# Substitutions in a minibinder against a bacterial regulator of RNA terminal phosphate cyclase

The target is a bacterial regulator of RNA terminal phosphate cyclase domain-containing protein.

Target sequence: MKPIITFGFLGSTLDRAQGAERWSKWRPTVAMCQQEDLLISRLELLVEPKFAGLAKSVVADIAKVSPETQVVVHEFALKDPWDFQEVYERLYDFVRGYDFQAEKEDYLIHLTTGTHVAQICWFLLNEANFIPARLLQTSTSRSMTGFPHALRRSRSARWIS

Starting binder: RRRRIDDADASGDRNYAILTARQFLELMQADIDSSSGRSSRRRRRRLRRYLYFAIYQYFFIFD

All structures and effects on binding described here come from computation, and none has been measured.

## Step 1

I5L, L25F and R46Y together are predicted to improve binding, and the variant becomes the current lead. In binder helix 3, R46 only grazes target F84, whereas Y46 lies against that ring and hydrogen-bonds to the residue's backbone. In helix 2, F25 takes over leucine's contact with target F123, while L5 loses a faint loop contact with target D37. The binder also repositions, bringing its D31 against target H116. Aromatic side chains plausibly suit the two phenylalanines, but no single substitution can be credited.

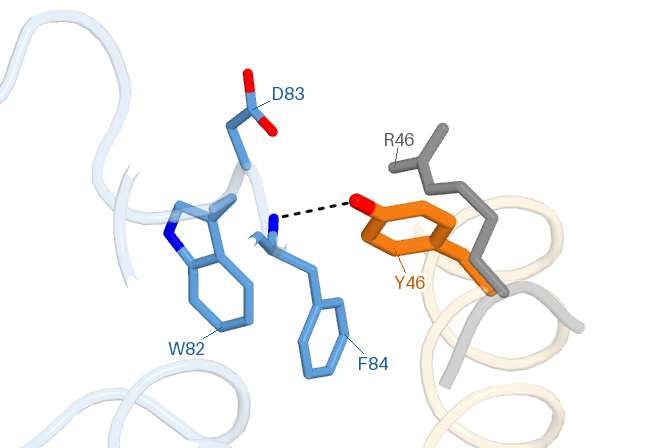
R46Y beside target W82, D83 and F84, with the old side chain in gray, the new one in orange and target residues in blue. Dashes in these pictures mark polar contacts in a single prediction; the discussion ignores those that don't recur across predictions.

## Step 2

With R1E, G12E and Y50R, the design comes out behind in the prediction and is set aside. Binder loop positions 1 and 12 make no lasting target contact before or after. In helix 3, Y50 touches both F84 and I120 of the target, but in the altered pose R50 retains only F84. A flexible, charged side chain is probably a poor replacement for a ring on this hydrophobic patch.

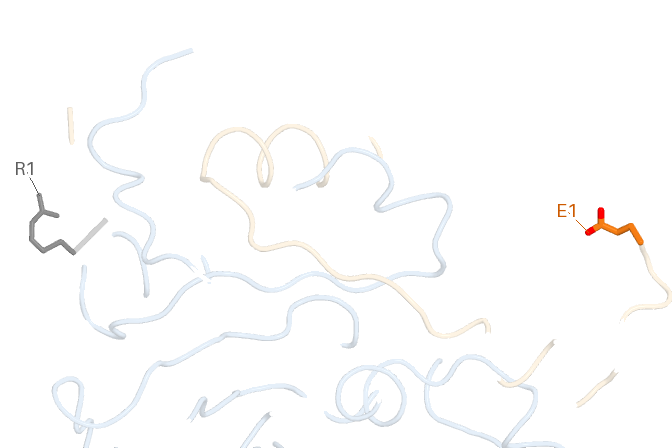
R1E, with the old binder overlaid on the new pose and no target residue near enough to draw.

## Step 3

S39I outperforms the current lead in silico and replaces it. The small, polar serine in this binder loop has no consistent partner, while isoleucine rests against target W82, offering a branched hydrocarbon surface to the indole ring. The binder also settles differently, and its F62 gains contacts with target E127 and A128. The predicted benefit belongs to this one substitution, although it may arise at both sites.

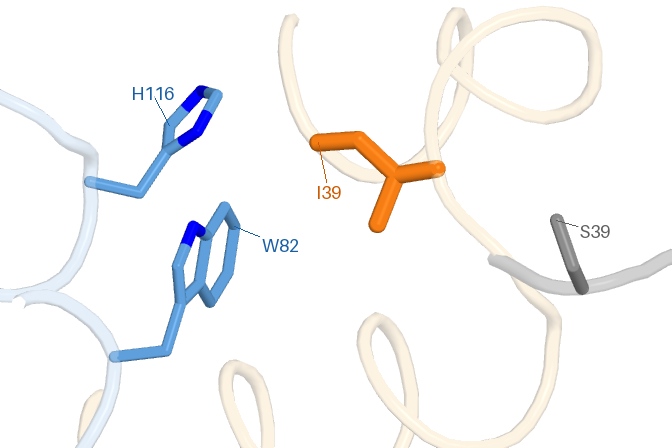
S39I near target W82 and H116, with the old binder overlaid on the new pose.

## Step 4

M28K, D31E and Y46R leave predicted binding about the same, so the current lead stays. In binder helix 2, M28 nestles among target H116, Q119 and I120. K28 instead hydrogen-bonds to target Q119, Q137 and the backbone of L111, and E31 hydrogen-bonds to H116. R46 gives up tyrosine's bonds to the target backbone at W82 and F84.

As the pose adjusts, binder A17, I32 and L51 gain contacts with target L151, H116 and I120, respectively, while binder Y58 leaves target F123. New hydrogen bonds need not bring a net gain, since burying polar groups means stripping away their water.

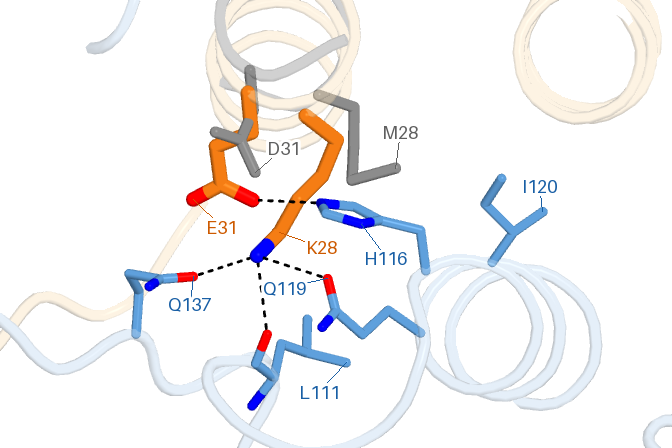
M28K and D31E with target L111, H116, Q119, I120 and Q137.

## Step 5

The predicted effect of N15D is neutral, and it is not adopted. This binder loop residue forms a backbone-to-backbone hydrogen bond with target S139, which aspartate preserves, as expected of a bond that involves neither side chain. A change in pose brings binder D13 against target R153 without evident benefit.

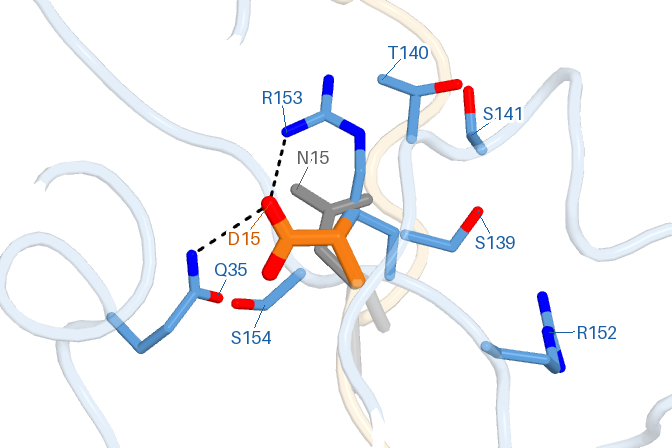
N15D among target Q35, S139, T140, S141, R152, R153 and S154.

## Step 6

R4E comes out level in the prediction, leaving the current lead in place. Binder R4, in the N-terminal loop, only brushes target E36, and glutamate finds no regular partner. Binder L27 also slips away from target Q137. The charge reversal is probably tolerated because this position is so peripheral.

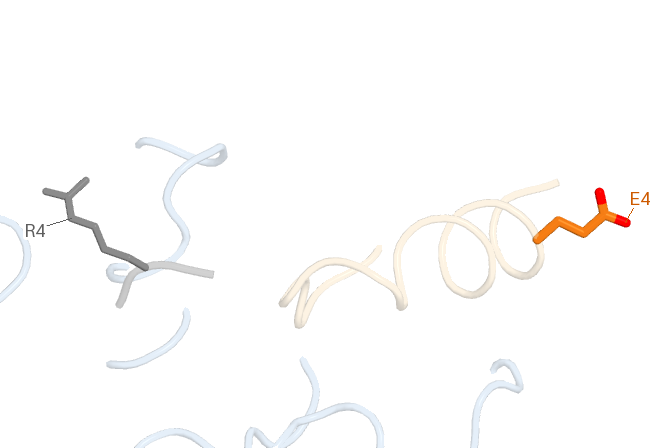
R4E, with the old binder overlaid on the new pose and no target residue within drawing range.

## Step 7

A21G, Y50F and L51M are predicted to impair binding severely and are discarded. In binder helix 2, A21 sits against target F123, which glycine scarcely reaches. In helix 3, F50 keeps target F84 but loses I120, which M51 now contacts more fully than leucine did.

The rearranged binder loses contacts from F24, L27 and F53 to target I120, Q137 and L124, respectively, while its N15, I39 and F59 gain target T140, H116 and E127. Glycine removes a methyl group and tends to destabilize helices, so it may loosen the hydrophobic core of the interface, though its effect is not isolated.

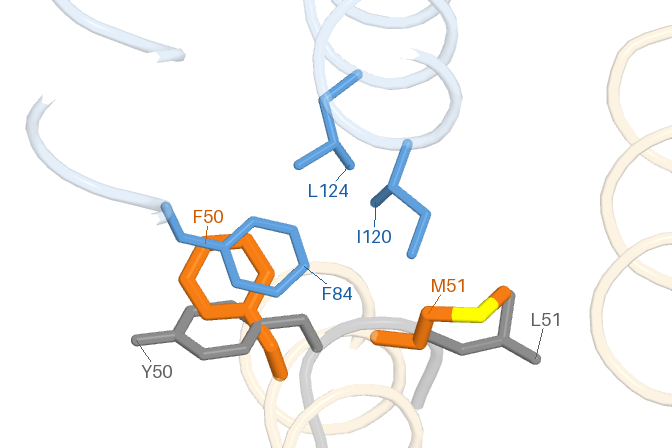
Y50F and L51M with target F84, I120 and L124.

## Step 8

D13N, A17R and R43D perform about as well as the current lead in silico and are not kept. Binder loop position 13 stays clear of the target. In the binder's strand, R17 preserves alanine's backbone hydrogen bond to target Q137, and in helix 3, D43 touches target W82 as arginine did. Binder L27 and D31 drift from target Q137 and H116. Neither the strand pairing nor the tryptophan contact appears to need a particular charge.

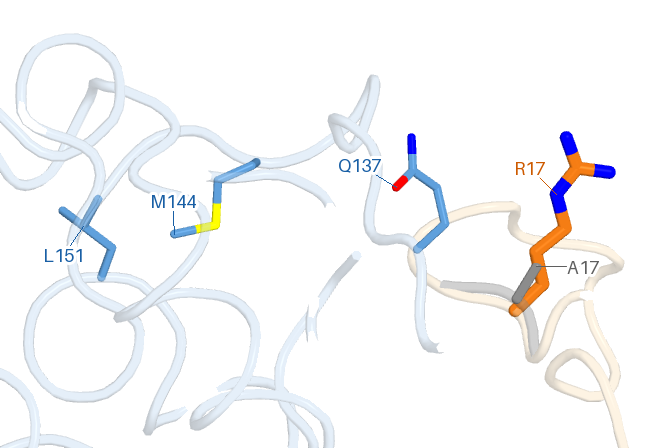
A17R near target Q137, M144 and L151.

## Step 9

For F25I, A54L and F62R, the predicted effect is strongly negative, and the current lead stands. Binder I25 still touches target F123, and L54 retains alanine's partners, target F123 and L124. R62, however, abandons the phenylalanine's contacts with target E127 and A128.

The binder moves, and its I39 gains target H116, but Y46 loses its bond to the target F84 backbone, while Y50 and F53 lose target I120 and L124. These losses along binder helix 3 suggest that the bulkier L54 wedges it away, although the other substitutions may contribute.

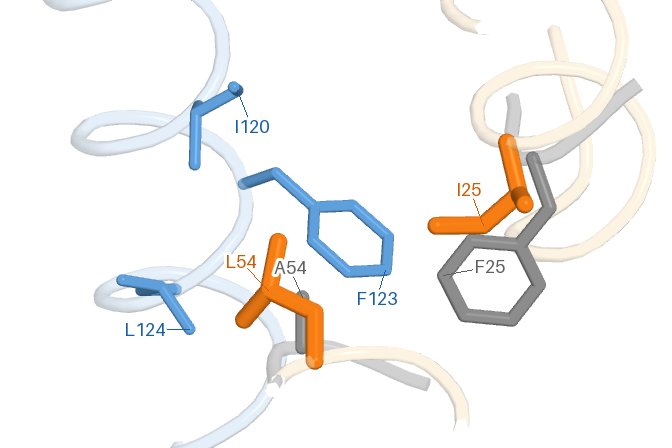
A54L and F25I with target I120, F123 and L124.

## Step 10

Y46R alone makes little difference to predicted binding, and the current lead keeps its tyrosine. Binder Y46 lies against target F84 and hydrogen-bonds to the backbone of W82 and F84, whereas arginine, in a shifted pose, merely skims both. The contacts do not explain why this costs so little. The result cautions against crediting tyrosine alone for the predicted gain in step 1.

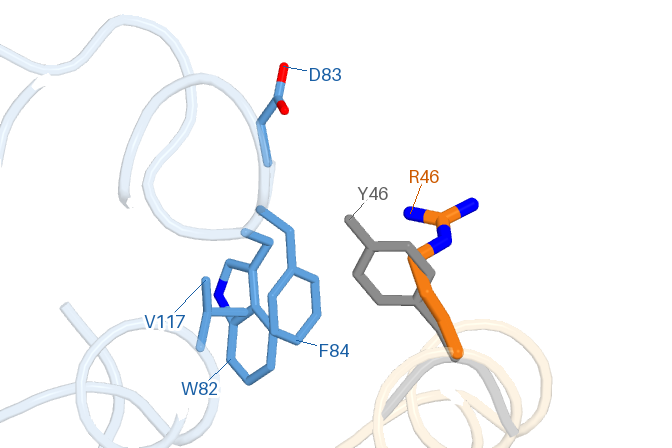
Y46R beside target W82, D83, F84 and V117.

## Step 11

The variant carrying R2Q, A17P and F24M falls far behind in the prediction and is dropped. No reliable bound arrangement emerges, so only the old contacts can be read. Binder R2 is marginal, just reaching target E36. A17 pairs with the backbone of target Q137, and proline lacks the amide hydrogen used in strand pairing. F24, in binder helix 2, fills a site lined by target L111, Q119, I120, F123 and L135, which a slimmer methionine may fill poorly. Either of these last two substitutions could be responsible.

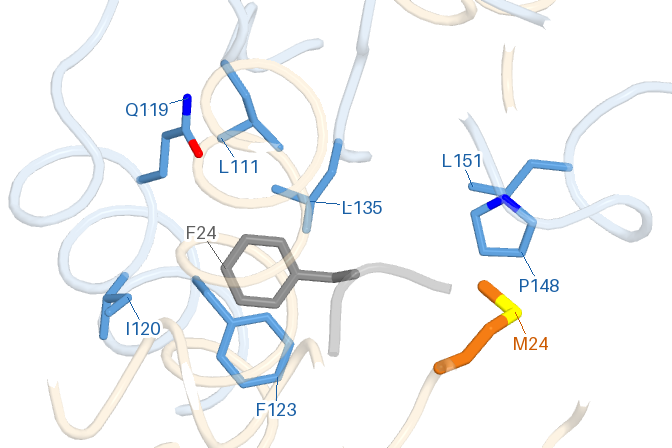
F24M with target L111, Q119, I120, F123, L135, P148 and L151, the variant overlaid on the earlier design's pose.

## Step 12

Y16V, L47N and F62R underperform in silico and are not carried forward. In the binder's strand, Y16 spans target Q35, D37, L38, L136 and T138 and hydrogen-bonds to D37. The shorter valine reaches only Q35 and T138. In helix 3, polar N47 retains target H116 but loses leucine's hydrophobic partners, W82 and V117. Binder R62 makes only glancing contact with target E127, despite the opposite charges. Binder I32 gains target H116 in the new pose, apparently too little to offset the thinner packing at all three sites.

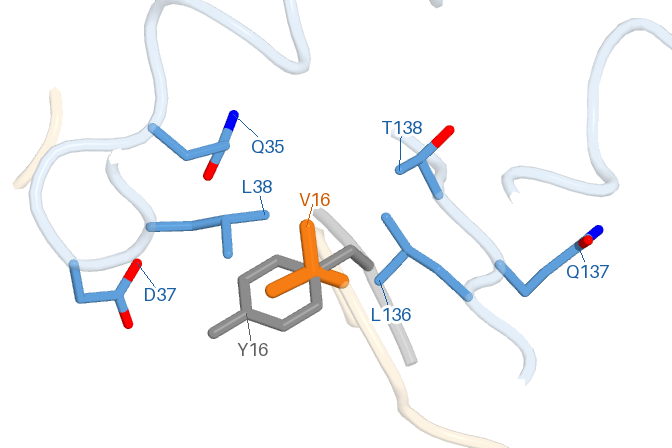
Y16V with target Q35, D37, L38, L136, Q137 and T138.

## Step 13

A17P, L51H and F62I have a strongly negative predicted effect, so the current lead is retained. Again the complex cannot be modelled with confidence. In the current lead, binder L51 hardly reaches target I120, F62 rests on target E127 and A128, and A17 bonds to the backbone of target Q137. Proline is common to this step and step 11, while arginine at position 17 is tolerated in step 8. That pattern points to disrupted strand pairing, although A17P is never tested alone.

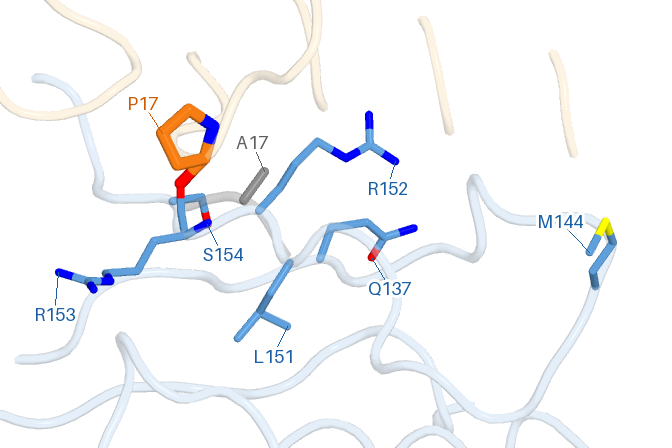
A17P near target Q137, M144, L151, R152, R153 and S154.

## Step 14

Combining R3A, F25N and I39K is predicted to impair binding greatly, and the variant is set aside. Binder A3 loses only arginine's light contacts with target Q34 and E36. N25 no longer engages target F123, and K39 leaves target W82. With the binder displaced, its I55 picks up target F123 while its L27 loses target F147. Placing polar side chains opposite two aromatic rings is the likely cost, consistent with the predicted benefit of I39 in step 3.

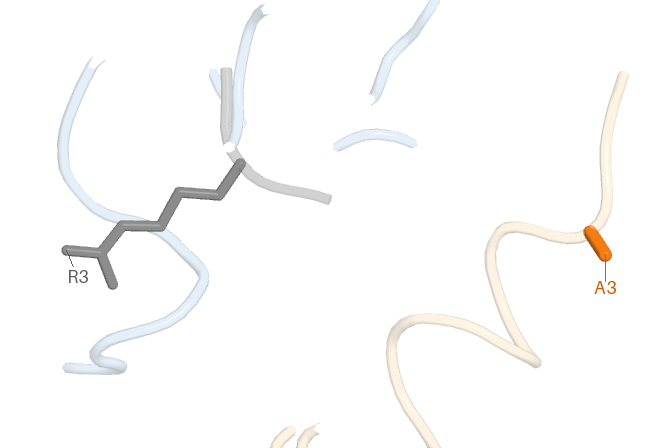
R3A, with the old binder overlaid on the new pose and no target residue close enough to show.

## Step 15

D7T, A21M and F53I underperform by a wide margin in silico, and none is adopted. In binder helix 1, the previously unengaged position 7 now touches target W23 and hydrogen-bonds to Q34. Binder M21 keeps target F123 and extends to E127, but I53 loses phenylalanine's contact with target L124. The pose changes, and binder Y50 and F62 part from target I120 and A128. Together with step 7, this suggests that alanine fits position 21 better than a smaller or larger residue, although both steps also lose the L124 contact.

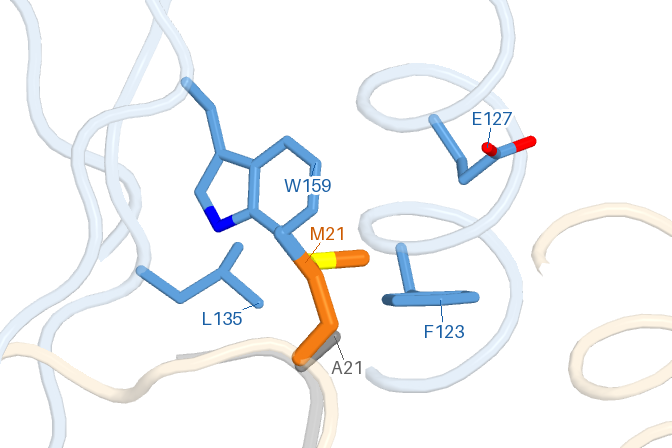
A21M with target F123, E127, L135 and W159.

## Step 16

D7P leaves predicted binding essentially unchanged and is not kept. Neither aspartate nor proline holds a target contact from binder helix 1, though the pose moves. Proline is probably tolerated here because, unlike position 17, this site supplies no backbone bond to the target.

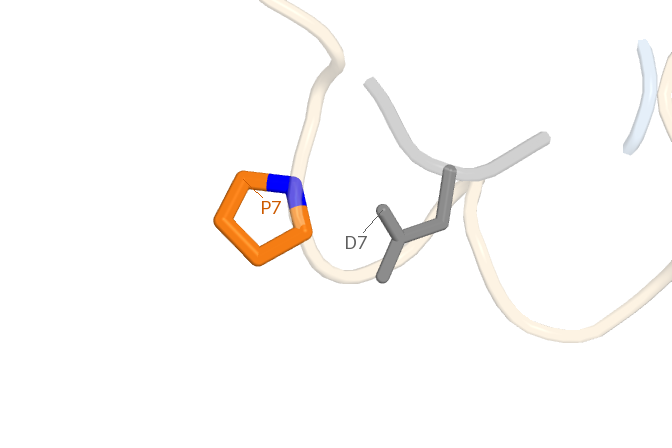
D7P, with the old binder overlaid on the new pose and no target residue near enough to draw.

## The resulting design

The best design is the lead from step 3, carrying I5L, L25F, S39I and R46Y. It comes out far ahead of the starting binder in the prediction, with a confidently modelled interface.

Final binder: RRRRLDDADASGDRNYAILTARQFFELMQADIDSSSGRISRRRRRYLRRYLYFAIYQYFFIFD

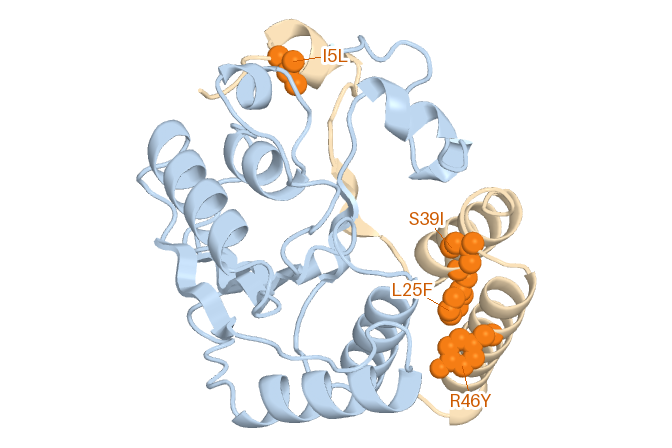
The whole final complex, with the target in pale blue, the binder in pale orange and side chains that differ from the start as orange spheres.

## What this target wants from a binder

The predictions favor a binder whose N15, A17 and L19 pair through their backbones with target S139, Q137 and L135. Positions 15 and 17 accept a charged side chain, while the large Y16 covers the surface around target D37 and L136.

They also favor hydrophobic coverage of the target helix running from H116 to A128. Binder F24 is central, supported by F25, L47, Y50, F53 and F62, with alanines at 21 and 54 beside target F123. Nearby, a hydrophobic residue at binder position 39 suits target W82, the clearest single predicted gain. Binder positions 4, 7 and 46 tolerate individual substitutions, and 13, 28, 31 and 43 tolerate them in combination.

The changes to avoid, inferred mostly from combined substitutions, are proline in the binder's pairing strand, resizing its two alanines beside target F123, trimming its aromatic side chains at 16, 24 and 53, and placing polar or charged residues at its positions 25, 39, 47, 50 and 62.